# Design review: a minibinder for a NarL/FixJ family response regulator

The target was a NarL/FixJ family DNA-binding response regulator from Methylobacteriaceae, containing REC and HTH domains.

Target sequence: MSASTILVADPDEETRLALVEAVQRIAPDAVVIEAADGGALDRLLAESKVDVLFIDVGLPQTNGADIARWRRTGNPQGLIVLVTDMLAPRWSSVATRLGAYDVILKPLRDAHIARVLEAARVIARRLDLLVVEPGRATRALIRKLLGQSHFTFNILEAAGGHEAVRVTERRGIDLAIIEMTLPDYPALEVACRINDRHPGARLLMTGPAMEEGMRRQLATFGASGFLRKPFRFFDVDKAVHESFGLWHPYLINALRREEALAEGSLAEGALAEAPAARRAG

Starting binder sequence: MDYAKELRELYSKIKKYLGPKSRKAFEEVIKYLEENPDTSIGDYIAFLVKLYKIAFVSGDVKGISKEEVEDVENYIIDVMLLSFPEGER

Predicted structure:
């Protein structure tokens, strides 16, 4: 098995060493490399396939365009994690421009680093995903939302249950998203067939509402979760993370919610838990 | 962008709230920027983050309002967003 390569880019030596030590405790088999500036960062990214980049927002001799380009061309499955002392809601705008996976607030916490490293291992896999959904527009939406994910999916589609069963028999499946109401075949029978054929597959059911009887049926099948329509990228991304036993990157998503509320003219200062850096406006 | 001018304007707005360590750091960076007008945007951002850390993270500041701290933070974020080329989306 190849070892993960983790790059720690921070101009502050004390912080950089603390992060290196934490990574070595959490992932002792990982190769950890360090950069104090953008020049060293550029050289190391050219020389190595980096699986996770922890980068301080104030790293000298680099800019956002260079880092965004690396994500597209260096290692598309690599994760960018911003590290910062300053936590304000608008950092989500910077993170979005970089395609960052998460933001870590200093002082560093092993638990947060561990969650990122665990997610990187799953995301490095190319996952076979079956979408069973009769509505063409809804299938297109799901494909679009999945395209925004840090996960890499090989997406298989089925418009109905019979087609889903044929795909299940012919292809590997790591995750399935199944509409509860199918025109030709019971959705729970499709789920059962997937469980029988692909015992490690994760199952997400979708629909406009989950009735009490359906809740019990889903629990009996061991479904990973339910996506209530209409859903947004956050809902899908969270469900996918959780189906693989991963924490959804909470901090960056909290920043995005806080920024959206501030722009909608509502001050939420008393409610801001994770991103409560100093925002009132 | 004339970073020395930009930073001098920011400093003039908040100087009265800054402690001696922060004032020294701001003045040193401003002098450096005046002497090095070809400083890259990436390095300017690094200076801004460092100055913020000295003043606000370490607590070398008194009497500044939340709104004024927010103005400083928003300026830094605006500069960071300028480091992306137009139309990169």
């Amino acid at each position: 098995m190849s070892a993960s390569t983790i790059l720690v880019a921070d101009p502050d030596e004390e912080t950089r060493l603390a992060l290196v030590e934490a990574v070595q405790r959490i992932a002792p088999d990982a190769v950890v490399i360090e950069a104090a500036d953008g020049g060293a960062l550029d050289r190391l990214l050219a020389e190595s396939k980096v699986d996770v980049l922890f980068i301080d927002v104030g790293l000298p001799q680099t800019n956002g365009a260079d880092i965004a380009r690396w994500r597209r061309t260096g290692n598309p499955q690599g994760l960018i994690v911003l590290v910062t002392d300053m936590l304000a809601p608008r950092w989500s705008s910077v993170a979005t421009r970089l395609g960052a996976y998460d933001v870590i607030l200093k002082p560093l916490r092993d638990a947060h680093i561990a969650r990122v490293l665990e997610a990187a291992r799953v995301i490095a896999r190319r996952l076979d995903l079956l979408v069973v959904e009769p509505g063409r527009a809804t299938r297109a939406l799901i494909r679009k939302l999945l395209g925004q994910s840090h996960f890499t999916f090989n997406i298989l589609e089925a418009a109905g249950g019979h087609e889903a069963v044929r795909v299940t028999e012919r292809r590997g499946i790591d995750l399935a998203i199944i509409e509860m109401t199918l025109p030709d075949y019971p959705a729970l029978e499709v789920a059962c067939r997937i469980n029988d054929r692909h015992p490690g597959a994760r199952l997400l059911m979708t629909g406009p509402a989950m009735e009490e009887g359906m809740r019990r049926q889903l629990a009996t099948f061991g479904a990973s979760g339910f996506l209530r329509k209409p859903f947004r990228f956050f809902d899908v991304d969270k469900a996918v993370h959780e189906s693989f036993g991963l924490w959804h990157p909470y901090l960056i998503n909290a920043l995005r919610r806080e920024e959206a509320l501030a722009e909608g003219s509502l001050a939420e200062g008393a409610l801001a838990e994770a991103p409560a850096a100093r925002r009132a406006g | 962008m004339d970073y020395a001018k930009e930073l001098r304007e920011l400093y003039s707005k908040i100087k009265k709230y800054l402690g001696p360590k922060s004032r020294k750091a701001f003045e040193e960076v401003i002098k450096y920027l005046e002497e090095n007008p070809d400083t890259s945007i990436g390095d300017y951002i690094a200076f801004l983050v460092k100055l913020y850390k000295i003043a606000f993270v370490s607590g070398d500041v008194k009497g500044i309002s939340k709104e004024e701290v927010e103005d400083v933070e928003n300026y830094i974020i605006d500069v960071m967003l300028l480091s992306f080329p137009e139309g990169e989306r």

All structures and outcomes here were computed predictions, not laboratory measurements.

## K53R

Introducing K53R improved predicted binding. On binder helix 3, K53 had formed a salt bridge with target D85, close to the like charge of target K106. Arginine kept that arrangement and also bridged to target D56, probably because its broad guanidinium group could span neighboring carboxylates. This variant became the best design so far.

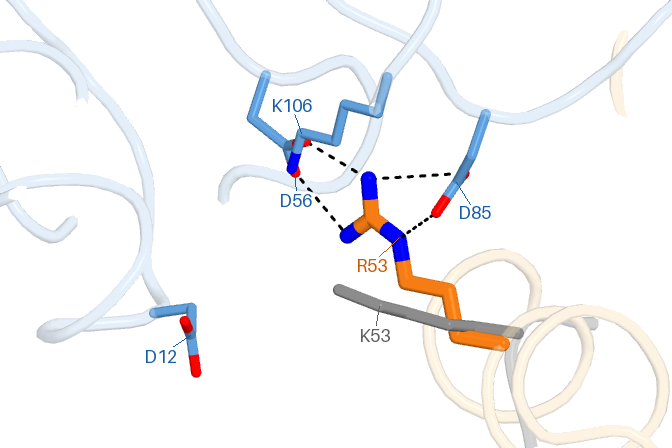
K53R beside target D12, D56, D85 and K106, with the old side chain gray, the new one orange and target residues blue. Throughout, dashed lines are the polar contacts of just the one model drawn; the description keeps to bonds found in a majority of the models.

## S83A

With S83A, the binder was predicted to perform like the best design so far. The helix 4 serine had only grazed target N63, G64 and A65, and alanine just brushed G64, so the hydroxyl apparently contributed little in this design. Serine was retained.

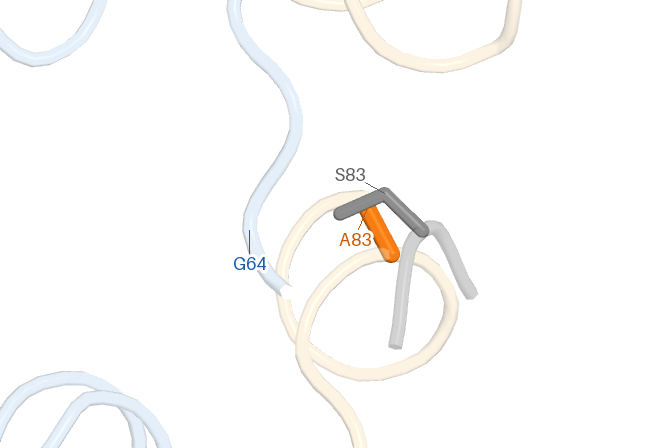
S83A beside target G64.

## N74S

The predicted effect of N74S on binding was neutral. N74, on binder helix 4, had made glancing contact with target P89 and R90. The serine formed a backbone hydrogen bond to R90, but this brought no evident benefit, and the replacement was set aside.

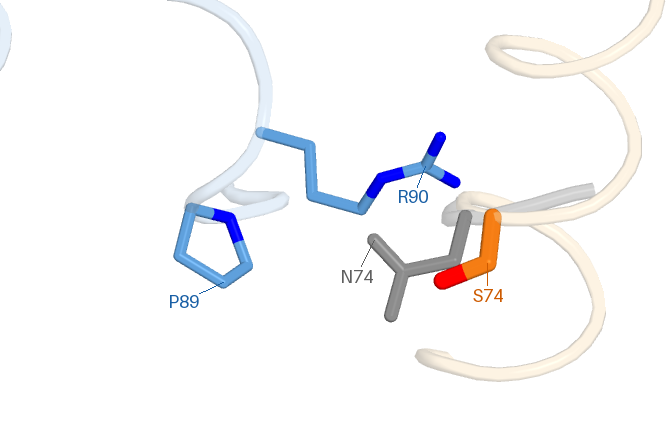
N74S beside target P89 and R90.

## A46D and P85E

Once A46D and P85E were introduced, predicted binding became weaker. On binder helix 3, D46 still rested against target P60 and gained a hydrogen bond to the backbone of target Q61, while binder D43 lost its own. Binder V49 and R53 also lost packing against target V57 and D85, respectively.

In the binder's loop after helix 4, P85 had packed against target A65 and made a backbone hydrogen bond to target R97, whereas glutamate only skimmed R97. Either replacement could have caused the decline, and neither was kept.

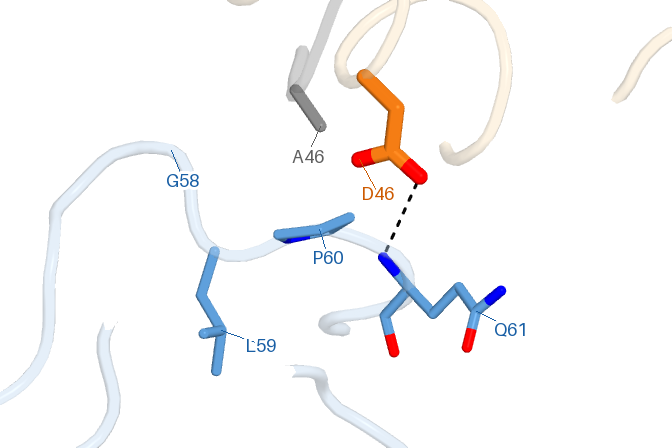
A46D beside target G58, L59, P60 and Q61.

## V49N and L81Q

V49N with L81Q was predicted to be strongly affinity-reducing. On binder helix 3, V49 had packed against target V57 and G58, and asparagine held only G58. On helix 4, L81 had lain against target S93 and V94, and glutamine traded that packing for a hydrogen bond to S93. The salt bridge from binder R53 to target D56 also disappeared. Reduced nonpolar contact was a plausible cause, though the pair did not reveal each replacement's share. Both were dropped.

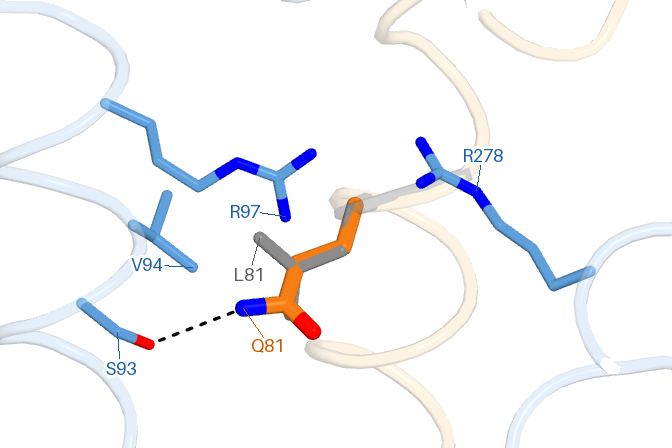
L81Q near target S93, V94 and R97, with the old binder laid onto the new pose.

## L81N

Introducing L81N alone brought a large decline in predicted binding. The binder could no longer be placed reliably on the target, so its new contacts were unknown. The short, polar asparagine may have been unable either to replace leucine's packing against target S93 and V94 or to reach other partners. The replacement was discarded.

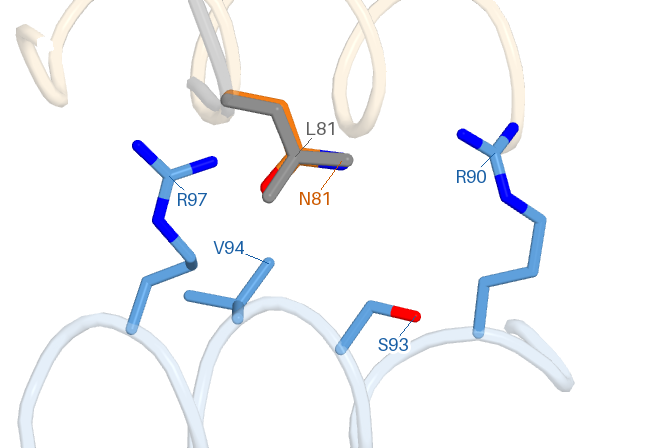
L81N near target R90, S93, V94 and R97, with the variant laid onto the earlier design's pose.

## V49N

Assessed alone, V49N fell far short of the best design so far in predicted binding. Asparagine still lay against target V57 and G58, while the binder's loop lost F84's packing on target A65 and P85's backbone hydrogen bond to target R97. These changes did not readily explain so large a drop, and the cost may have come from burying a polar amide without a partner. Valine stayed.

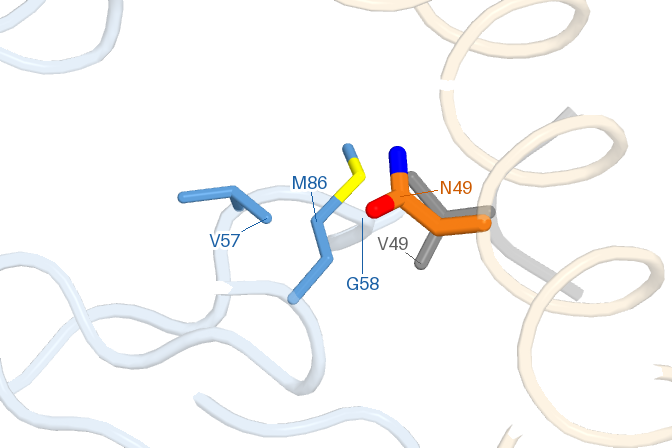
V49N beside target V57, G58 and M86.

## R53Q and E73L

The prediction for R53Q with E73L was strongly unfavorable. Binder Q53 packed against and hydrogen-bonded to target D85, but arginine's salt bridges to target D56 and D85 were gone. On binder helix 4, L73 contacted target M86 and A88 just as glutamate had, while I77 lost its packing against target W91. Removing the positive charge seemed the likelier cause, although it was not tested alone. Neither replacement was carried forward.

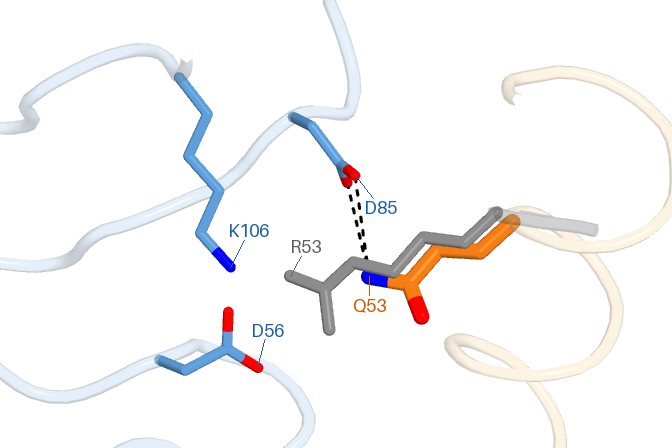
R53Q beside target D56, D85 and K106.

## I76K and M80A

Once I76K and M80A were introduced, the design became a much weaker binder in the prediction, with no dependable bound arrangement. On binder helix 4, I76 had packed against target M86, and M80 against target V57 and W91. Adding a charge and shortening a side chain probably disrupted the fit to this hydrophobic patch, though the effects could not be separated. The variant was rejected.

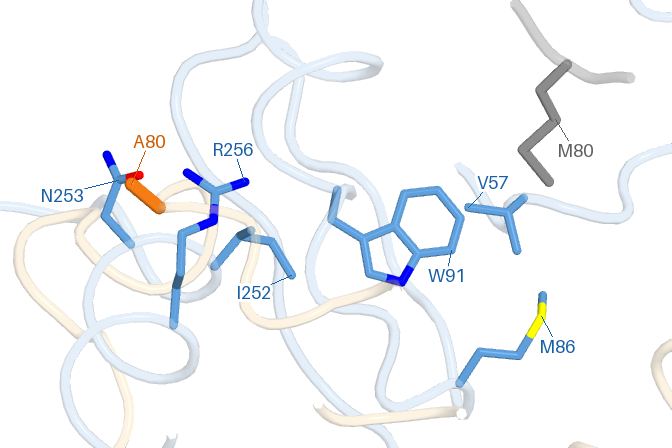
M80A near target V57, M86 and W91, with the variant laid onto the earlier design's pose.

## D78N and F84Y

D78N with F84Y was computed to be affinity-neutral. On binder helix 4, asparagine gave up D78's salt bridge with target R90. In the following loop, tyrosine kept F84's packing against target G64, R97 and L98, exchanged target A65 for V94, and added a backbone hydrogen bond to R97. Gains and losses may have offset each other, or both may have been small. The best design so far still carried only K53R.

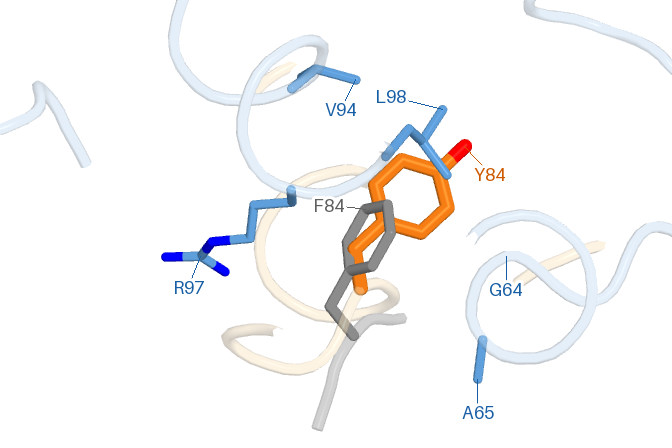
F84Y among target G64, A65, V94, R97 and L98.

## I76V and L81E

Introducing I76V and L81E improved predicted binding. Valine preserved the contact that binder I76 had made with target M86. Glutamate exchanged leucine's packing against target S93 and V94 for salt bridges with target R90 and R97. Elsewhere, binder I41 gained packing against target N63, and binder N74 gained hydrogen bonds to R90.

Glutamate's charge and reach plausibly suited these arginines in a way that neutral glutamine and asparagine had not, but no variant separated its contribution from that of I76V. Both replacements joined K53R in the best design so far.

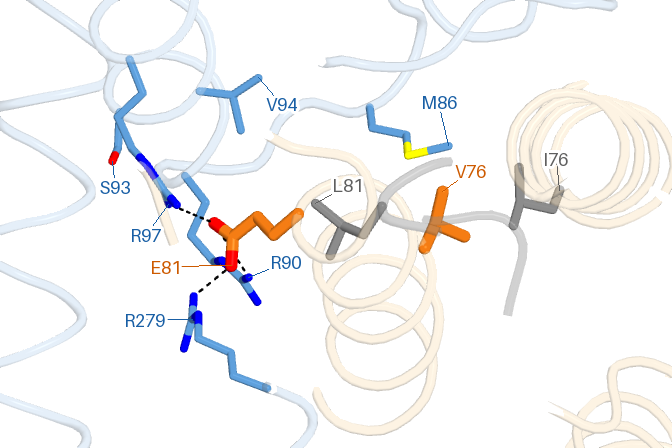
L81E and I76V near target M86, R90, S93, V94 and R97.

## S83V

With S83V, the binder was predicted to underperform the best design so far by a wide margin. Binder S83 was now more closely engaged, packing against target N63 and hydrogen-bonding to the backbone of target G64, while its own backbone bonded to that of target A65. Valine made only marginal contact with this loop, and binder I41, I77 and P85 lost packing against target N63, W91 and A68, respectively.

Since alanine had been tolerated, valine's branched bulk may have mattered more than the missing hydroxyl, although alanine was tested in an earlier design. Serine was kept.

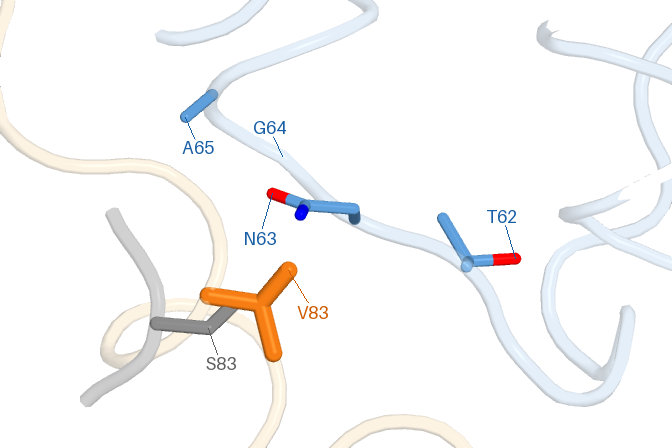
S83V beside target T62, N63, G64 and A65.

## M80E and E81D

M80E with E81D was evaluated, and the predicted effect on binding was highly unfavorable. No trustworthy placement of the binder emerged. Glutamate at 80 would have put a charge where methionine had met target V57 and W91, and the shorter aspartate at 81 may have fallen short of target R90 and R97. Either could have contributed, and both were dropped.

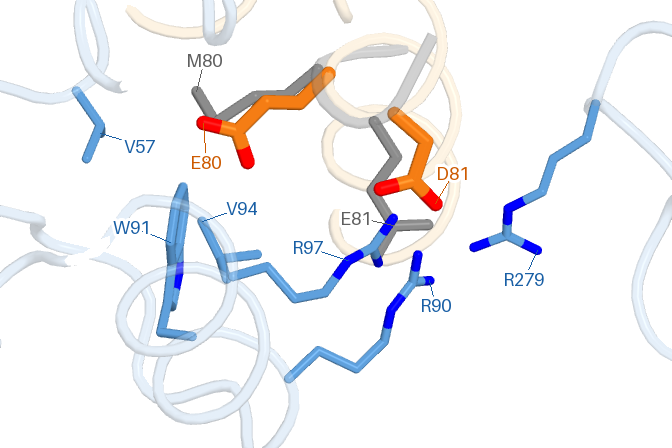
M80E and E81D near target V57, R90, W91, V94 and R97, with the variant laid onto the earlier design's pose.

## G42M and A46E

Once G42M and A46E were introduced on binder helix 3, modelled binding became far weaker. G42 had lightly touched the target loop from L59 to N63. Methionine packed against N63, and E46 kept alanine's contact with target P60, but the binder shifted. Its I41 and V49 lost packing against target N63 and V57, respectively, and its D43 lost the hydrogen bond to target Q61. The larger side chains may have crowded this close approach, and neither was adopted.

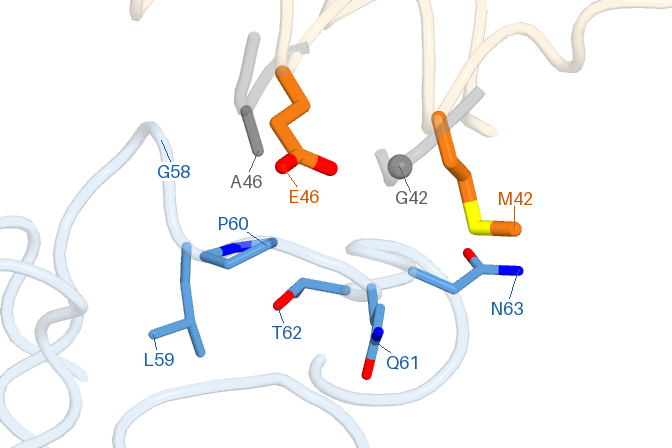
A46E and G42M beside the target loop from G58 to N63.

## The best design overall

The best design carried K53R, I76V and L81E. It was predicted to bind far better than the starting design, and its interface was modelled with confidence.

Final binder sequence: MDYAKELRELYSKIKKYLGPKSRKAFEEVIKYLEENPDTSIGDYIAFLVKLYRIAFVSGDVKGISKEEVEDVENYVIDVMELSFPEGER

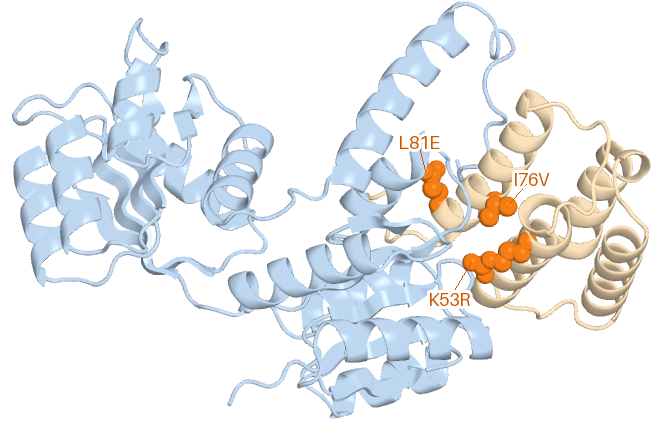
The whole final complex, with the target pale blue, the binder pale orange and side chains that differ from the start as orange spheres.

## What this target wants from a binder

The predictions favored a hydrophobic center on binder helices 3 and 4, where V49, Y52, V76, I77 and M80 covered target V57, M86 and W91. Beyond it, an aromatic residue at binder position 84 lay against target R97 and L98. Long, charged side chains were favored around the center: arginine at binder position 53 for target D56 and D85, and glutamate at binder position 81 for target R90 and R97. Along the target loop from L59 to A65, the best design kept small residues at binder positions 42, 46 and 83, with its D43 and S83 bonding to the target backbone.

The clearest things to avoid, each predicted to be harmful alone, were asparagine at binder position 49 or 81 and valine at 83. Paired replacements also argued, less directly, against acidic residues at binder position 46, bulk at 42, loss of the positive charge at 53, a charge at 76, and a charged or truncated side chain at 80.